User: How does a small binder cover a site made largely of greasy helical side chains, with lysines and glutamates among them? The target is a TetR family transcriptional regulator from Desulfurobacteriaceae.

Target sequence: MKTREREILKRARKLFSEKGFYNLTVSDIVNSLGIARGTFYLYFKNKNDVYKRVLEELVLEISSKLKLLPRENPVDQLRENLRSLLSLFEEDRELALLILNHPHKLNPEFDRLIEEFFKKVYSLVEHSLLTGMKLGLVRSCNVQVVSRAIVGAFLETGKGIVEGKVNIDEAVEELVNLAFKGILEG

Starting minibinder, 64 residues: SSDDLKSPGGIILGAMAAIFGFSFFVNYAKPLTNEEMGEILLKIFFDDDVDDDTIKKKVDELTQ

The two are predicted to dock like this:
């Protein structure tokens, strides 16, 4: 990635975290950097293109936090990875602000992008669960229902952490227990 | 709620959920570096014309 392209992307991520997607303009970005609008368009088509690139970097950042542990300790691996991922909300203020970031006027093109993205999210979780069943790690289950429970848990717990309503260490332990012991004592 | 899923924050949290689930099961079958994992996830989430069949094939390839 070129030096100027990287500068634009870094500044845009900061501004998205502060102003939100819908309030941020190309003018805000170029004025903040003291560059011409034409310079922005050498690297990015529009603000949606910049936002997509910010999301790509976030996916890589999230992936970089995964701890690739040996097969012997699946509960510990689950706990450590969950802690690493949820700890990003304390370690990366821009990420936390992007999550707190709101709404917004509806944009049909952006809404369709979101819908397609979440189809991929559910598809990936479902096929991952099916693989877990083949490997003997996951009990027989309805993957459509369980995938939505998993995504929902991340959505609500993550929002709670970012809002300061949920403690990370407690969330990790409760979510691990939910996965392996459930809510009802057996 | 559905409105939360249709927000920029929902995208990030949904990605975390998917990355968490995918990494646990795929890495158990075929250990990948964080860089390899990230590259695969970028293609899944952001490449054009990625559908359920494409994702199934990718997961199957990594777990055979």
């Amino acid at each position: 990635m070129k030096t100027r392209e990287r500068e634009i992307l870094k500044r845009a991520r900061k501004l998205f975290s502060e102003k939100g997607f819908y309030n941020l303009t190309v003018s805000d970005i170029v004025n903040s950097l003291g560059i011409a609008r034409g310079t922005f368009y050498l690297y990015f088509k529009n603000k949606n293109d910049v936002y997509k690139r910010v999301l790509e970097e976030l996916v890589l950042e999230i992936s970089s936090k995964l701890k690739l542990l040996p097969r012997e300790n699946p509960v510990d691996q689950l706990r450590e990875n969950l802690r690493s991922l949820l700890s990003l909300f304390e370690e990366d203020r821009e990420l936390a602000l992007l999550i707190l970031n709101h709404p917004h006027k509806l944009n049909p093109e952006f809404d369709r992008l979101i819908e397609e993205f979440f189809k991929k999210v559910y598809s990936l979780v479902e096929h991952s669960l099916l693989t877990g069943m083949k490997l003997g790690l996951v009990r027989s289950c309805n993957v459509q229902v369980v995938s939505r429970a998993i995504v929902g848990a991340f959505l609500e717990t993550g929002k709670g952490i970012v809002e300061g309503k949920v403690n990370i260490d407690e969330a990790v332990e409760e979510l691990v227990n939910l996965a392996f012991k459930g809510i009802l004592e057996g | 709620s559905s409105d939360d899923l249709k927000s920029p924050g929902g995208i990030i949290l949904g990605a975390m959920a998917a990355i968490f689930g995918f990494s646990f099961f795929v890495n158990y079958a075929k250990p990948l570096t964080n860089e390899e994992m990230g590259e695969i996830l970028l293609k899944i989430f952001f490449d054009d014309d990625v559908d359920d069949d494409t994702i199934k094939k990718k997961v199957d390839e990594l777990t055979q």

Advisor: Its second helix lies along the target's leucines, valines and phenylalanines, while its other helices add nonpolar and polar contacts. All structures and binding outcomes here are computed predictions, not measurements. Each design is built on the running best and compared with it.

User: What's the binding verdict on I19T, F20L, Y28F and K56R?

Advisor: Unfavorable: much weaker predicted binding. In helix 2, T19 loses target V59 and I62, L20 loses target N81, and F28 loses the hydrogen bond to target R71. R56 keeps target H127. Thinner hydrophobic coverage may be responsible, but no replacement is isolated.

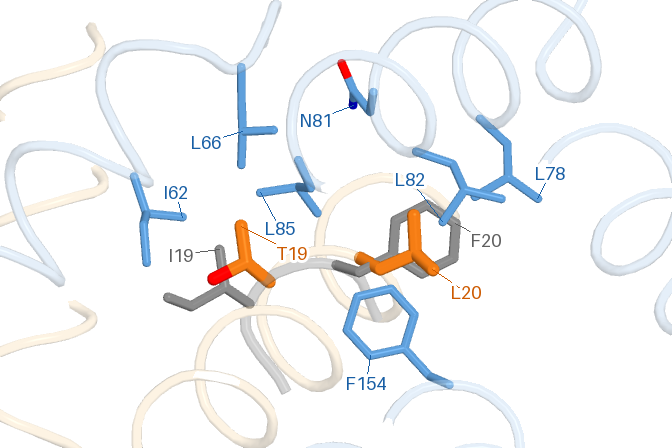
F20L and I19T near target I62, L66, L78 and F154, with old side chains gray, new ones orange and target residues blue. These views use one predicted model apiece and draw its polar contacts as dashes; a bond that most other predictions lack is treated as absent in the text.

User: Were the binder to carry G10I and L32G, how would it fare?

Advisor: Likely far worse. I10 reaches target I114, F118 and L155, but binder L5 loses the latter two, suggesting competition for space. Loop position 32 only grazes target L68 either way.

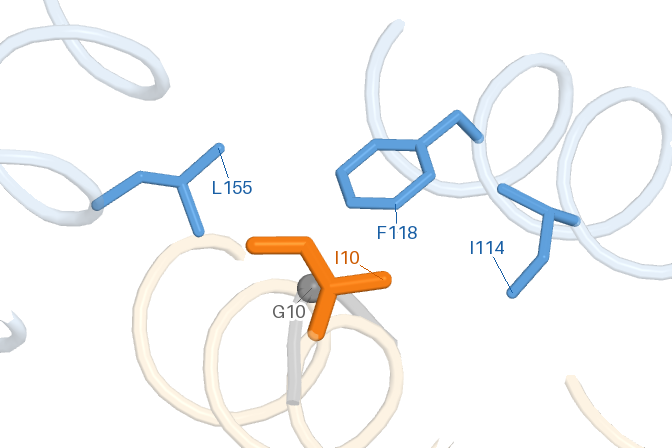
G10I beside target I114, F118 and L155.

User: Do K6R and F22M strengthen or weaken the complex?

Advisor: They are predicted to weaken it. In helix 1, R6 keeps target I114 but approaches target K105, possibly causing repulsion. M22 meets target L124 as phenylalanine does.

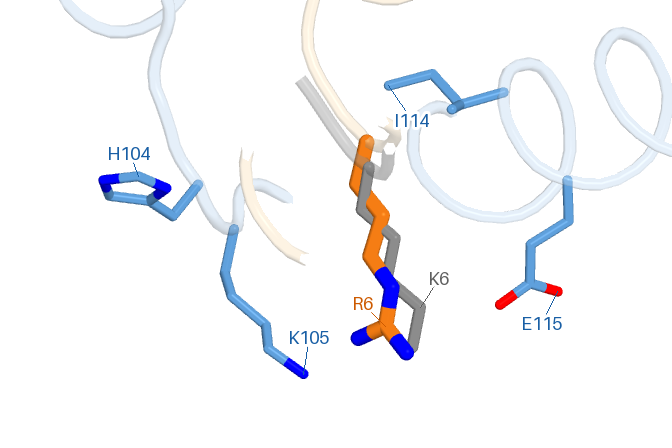
K6R near target H104, K105, I114 and E115.

User: What's the verdict on D52S and K56W?

Advisor: Much weaker binding is predicted. In helix 4, S52 gives up aspartate's hydrogen bonds to target S123 and H127. W56 bonds to that serine and reaches target L124, apparently without compensating.

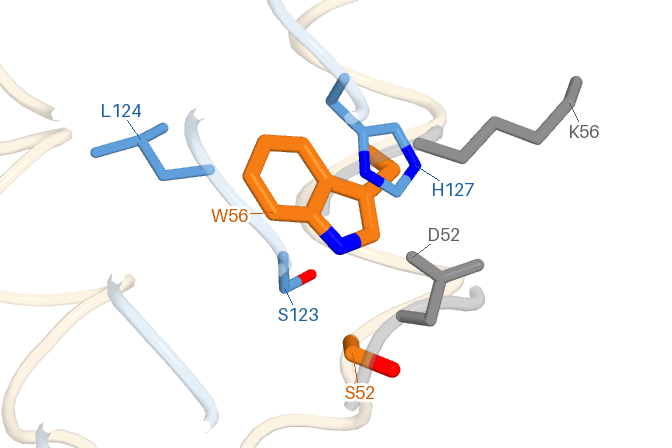
D52S and K56W by target S123, L124 and H127, with the old binder overlaid on the new pose.

User: How would A15L with V59I fare?

Advisor: Likely better, and this becomes the running best. Where A15 touches target F117, leucine reaches target L55 and V59, plausibly filling spare nonpolar space. I59 stays against target H127. Binder P8 also gains target F21, Y22 and a backbone hydrogen bond to Y51.

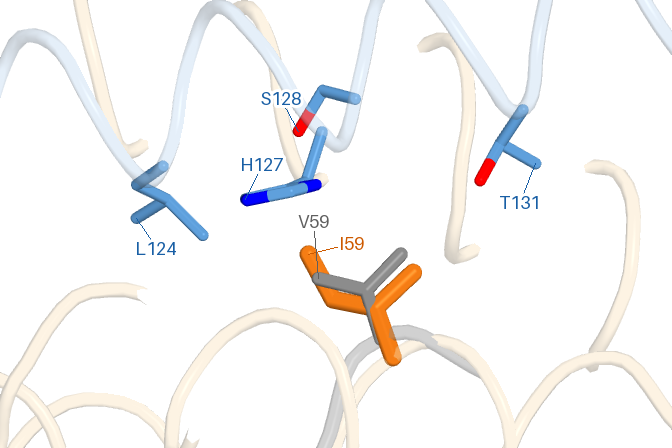
V59I near target L124, H127, S128 and T131.

User: Do I11T, I44W, F46E and K56N strengthen or weaken binding?

Advisor: They greatly weaken predicted binding, and the binder cannot be placed reliably, so the new contacts are unknown. Beforehand, binder I11 and F46 both cover target L55 and F117, which polar replacements might suit poorly.

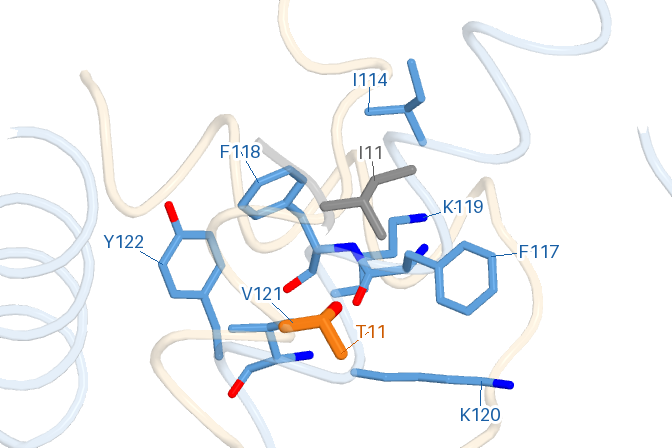
I11T near target I114, F117 and F118, with the variant overlaid on the earlier design's pose.

User: What's the verdict on A18P and S23A?

Advisor: Strongly unfavorable in the prediction. P18 keeps target V121 and adds L124 and V125, while A23 settles against target L66. These gains don't explain the drop; proline, lacking a backbone amide hydrogen, may disturb helix 2.

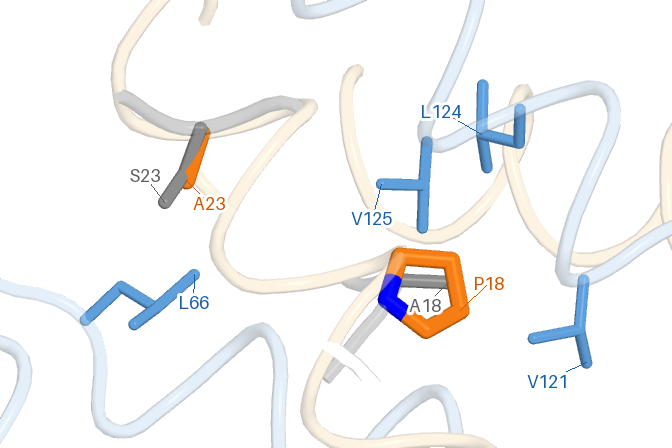
A18P and S23A with target L66, V121, L124 and V125.

User: Were the binder to carry I11A and F45L, how would it compare?

Advisor: Likely better, and both carry forward. A11 keeps target L55 and F117 but releases I114. In helix 3, L45 still covers target F117, K120 and V121. Both flank the same target phenylalanine, so smaller side chains may ease crowding there.

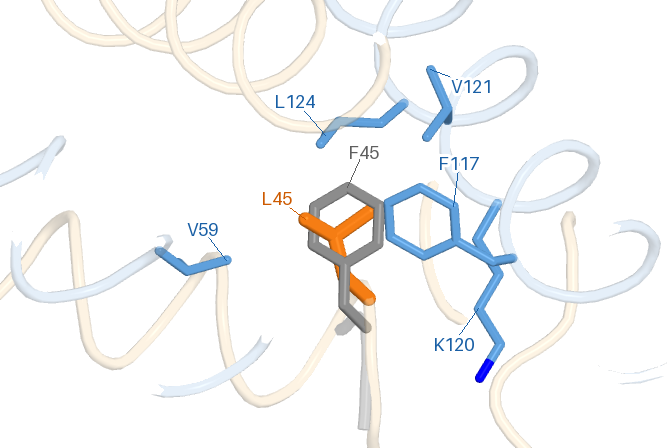
F45L among target F117, K120, V121 and L124.

User: Do K6Y, G21V, S23N and F24Q strengthen or weaken the complex?

Advisor: They strengthen the modelled complex, giving a new running best. Y6 trades a salt bridge with target E115 for contact across I114, E115 and F118. V21 reaches target V125 and L129, which glycine misses. N23 hydrogen-bonds to the backbone of target K67, and Q24 to target N81 while keeping L78. Both added coverage and polar pairing may contribute.

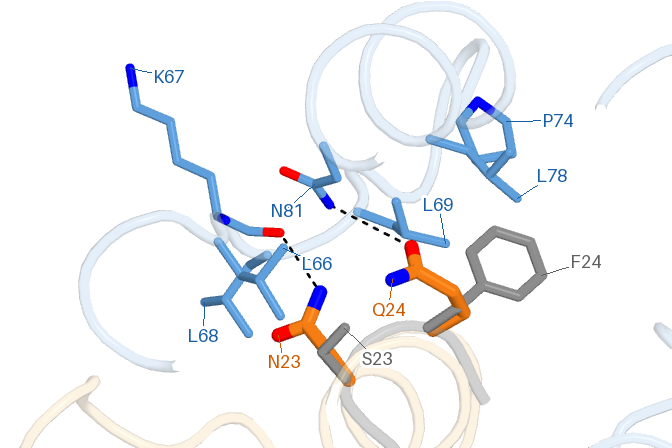
F24Q and S23N near target L66, K67, L78 and N81.

User: What's the verdict on G10E and L45I?

Advisor: Indifferent: no real predicted change, so neither is kept. E10 forms a salt bridge with target K159 as binder D4 loses its own, perhaps an even trade. I45 retains target F117 and L124.

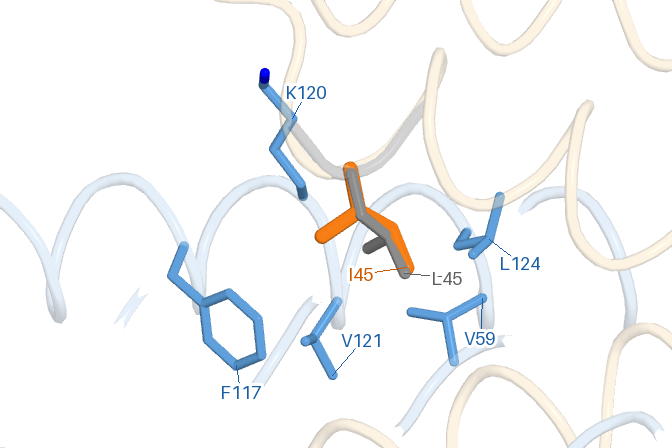
L45I beside target F117, K120, V121 and L124.

User: How would the binder fare with I19V and Y28E?

Advisor: Likely worse than the running best. The shorter V19 keeps target I62 but loses V59. E28 keeps target L137 but loses L69, R71 and L135. Reduced nonpolar coverage is a plausible cause.

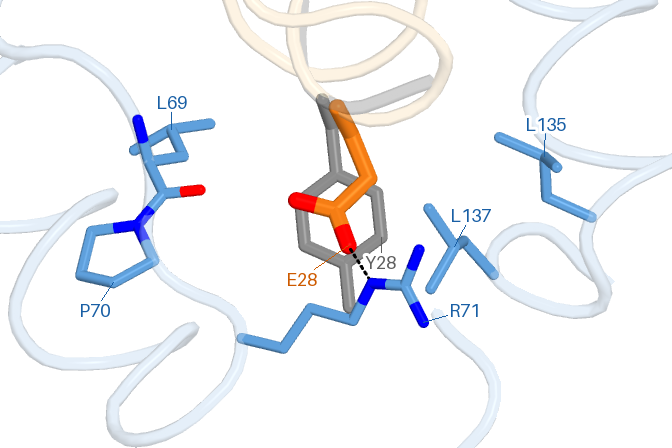
Y28E near target L69, R71, L135 and L137.

User: Do G10N and F20M strengthen or weaken binding?

Advisor: Neither, by prediction, so the running best stands. N10 hydrogen-bonds to target K159, while binder D4 loses its salt bridge. Flexible, nonpolar M20 preserves phenylalanine's contacts, including target L78, L82, L85 and F154.

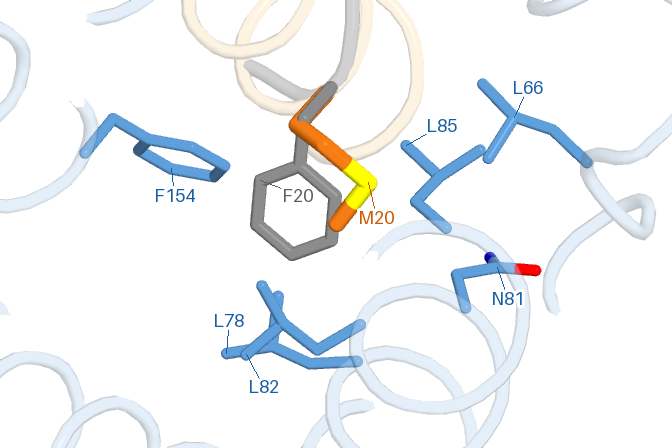
F20M among target L78, N81, L82, L85 and F154.

User: What's the verdict on A11Y and K56Y?

Advisor: Unfavorable: weaker expected binding. Y11 adds target F118 and V121, but binder L15 loses target L58 and F117, as though the ring displaces it. Y56 stays on target H127.

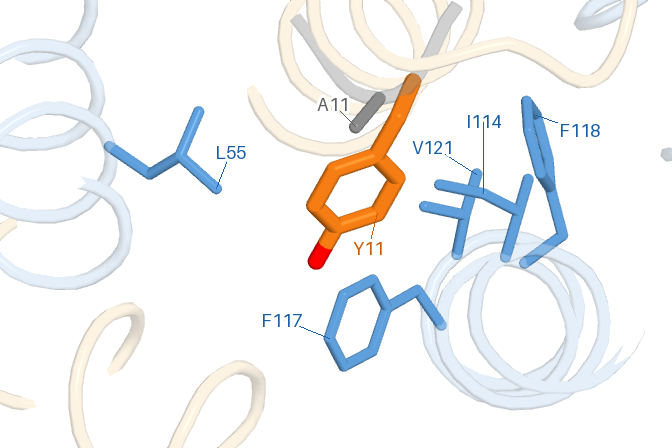
A11Y near target L55, F117, F118 and V121.

User: How would F25L with Y28H compare?

Advisor: Likely on par with the running best, which stays. L25 loses target L184 but holds the rest of its patch. H28 retains only target L137, suggesting that tyrosine's wider contacts are dispensable here.

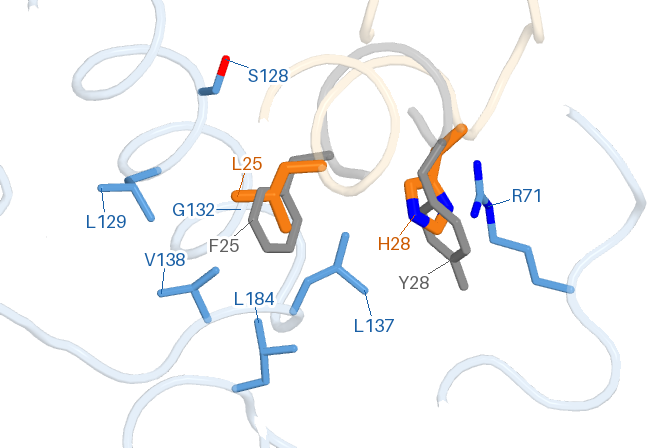
F25L and Y28H near target R71, S128, L137 and L184.

User: Do A11W and F25L strengthen or weaken the complex?

Advisor: They weaken it, as modelled. W11 spreads onto target Y51, F110, L113 and I114, while binder L15 again loses target L58. L25 sheds target G132, L137 and L184. Since F25L is tolerated alongside Y28H, bulk at position 11 is the likelier cause.

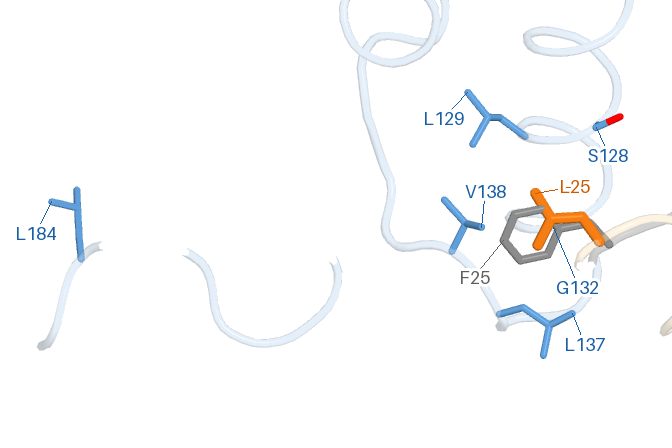
F25L by target S128, L129, L137 and V138.

User: What's the verdict on Q24D and L32R?

Advisor: No real change is expected, and neither carries forward. D24 loses target L69 but preserves contact with L78 and the hydrogen bond to N81, which may be enough. R32, like leucine, only brushes target L68.

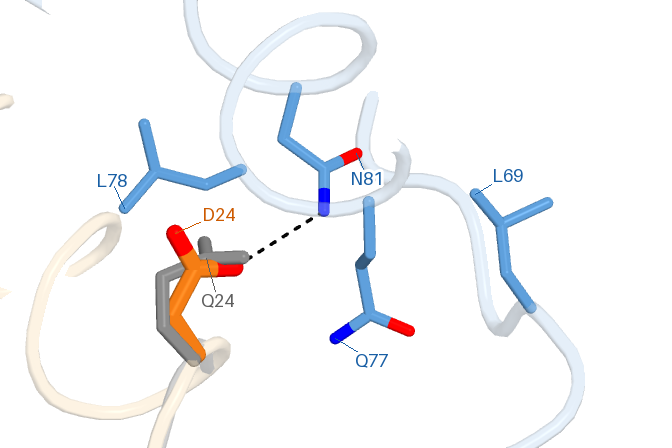
Q24D near target L69, Q77, L78 and N81.

User: Were the binder to carry S7N and L45R, how would it fare?

Advisor: Likely far worse. R45 keeps only target F117, losing K120, V121 and L124; its charge probably suits this greasy patch and nearby lysine poorly. Loop residue N7 gains a hydrogen bond to the backbone of target P103, while binder P8 loses target F21 and Y22.

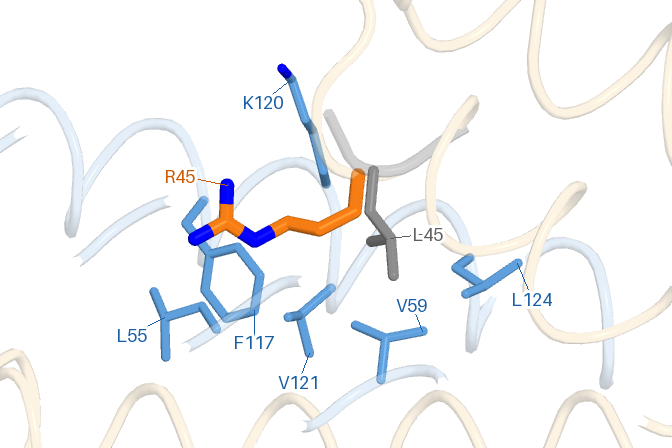
L45R among target F117, K120, V121 and L124.

User: Do L5F, P8M, N23Y and D52T strengthen or weaken binding?

Advisor: They are predicted to weaken it greatly. F5 adds target Y122, M8 swaps target Y22 for H102, and Y23 bonds to the target backbone at L66 and L68 instead of K67. T52 loses the hydrogen bonds to target S123 and H127, echoing D52S, though any of these replacements could contribute.

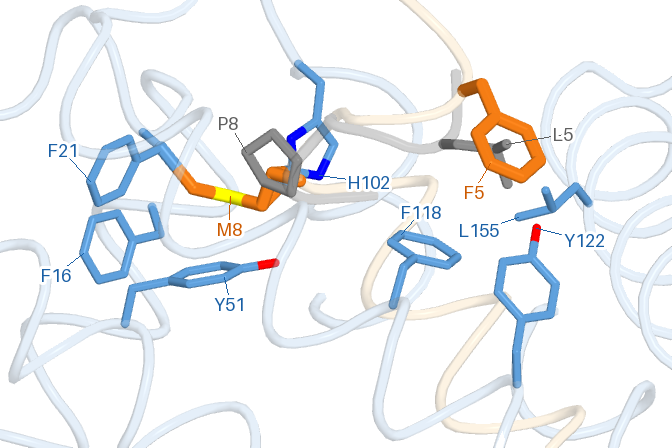
P8M and L5F near target F21, Y51, H102, F118 and Y122.

User: Which design is best overall?

Advisor: The one carrying K6Y, I11A, A15L, G21V, S23N, F24Q, F45L and V59I. It is predicted to bind far better than the start, with a confidently modelled interface.

Final sequence: SSDDLYSPGGAILGLMAAIFVFNQFVNYAKPLTNEEMGEILLKILFDDDVDDDTIKKKIDELTQ

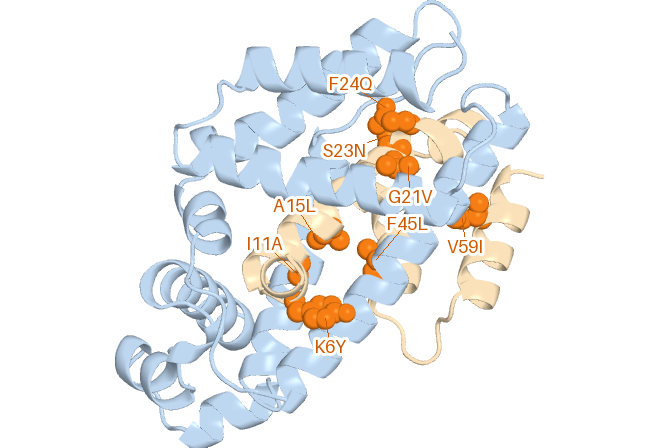
The whole final complex, with the target pale blue, the binder pale orange and side chains that differ from the start as orange spheres.

User: What does this target want from a binder?

Advisor: The predictions favor a nonpolar core on helix 2, with binder I12, L13, L15, M16, I19 and V21, phenylalanine or methionine at 20, and phenylalanine or leucine at 25. Around target F117, they favor a small alanine at binder position 11 and leucine or isoleucine at 45, beside binder F46. Nearby, binder Y6 covers target I114 and F118.

They favor polar side chains where partners exist: binder N23 for the target backbone, glutamine or aspartate at 24 for target N81, and binder D52 for target S123 and H127.

They disfavor designs with isoleucine at binder position 10, large rings at 11, proline at 18, shorter side chains at 19, charge at 45 or 46, or serine or threonine at 52. Because every replacement comes with others, each preference is an inference from combined changes.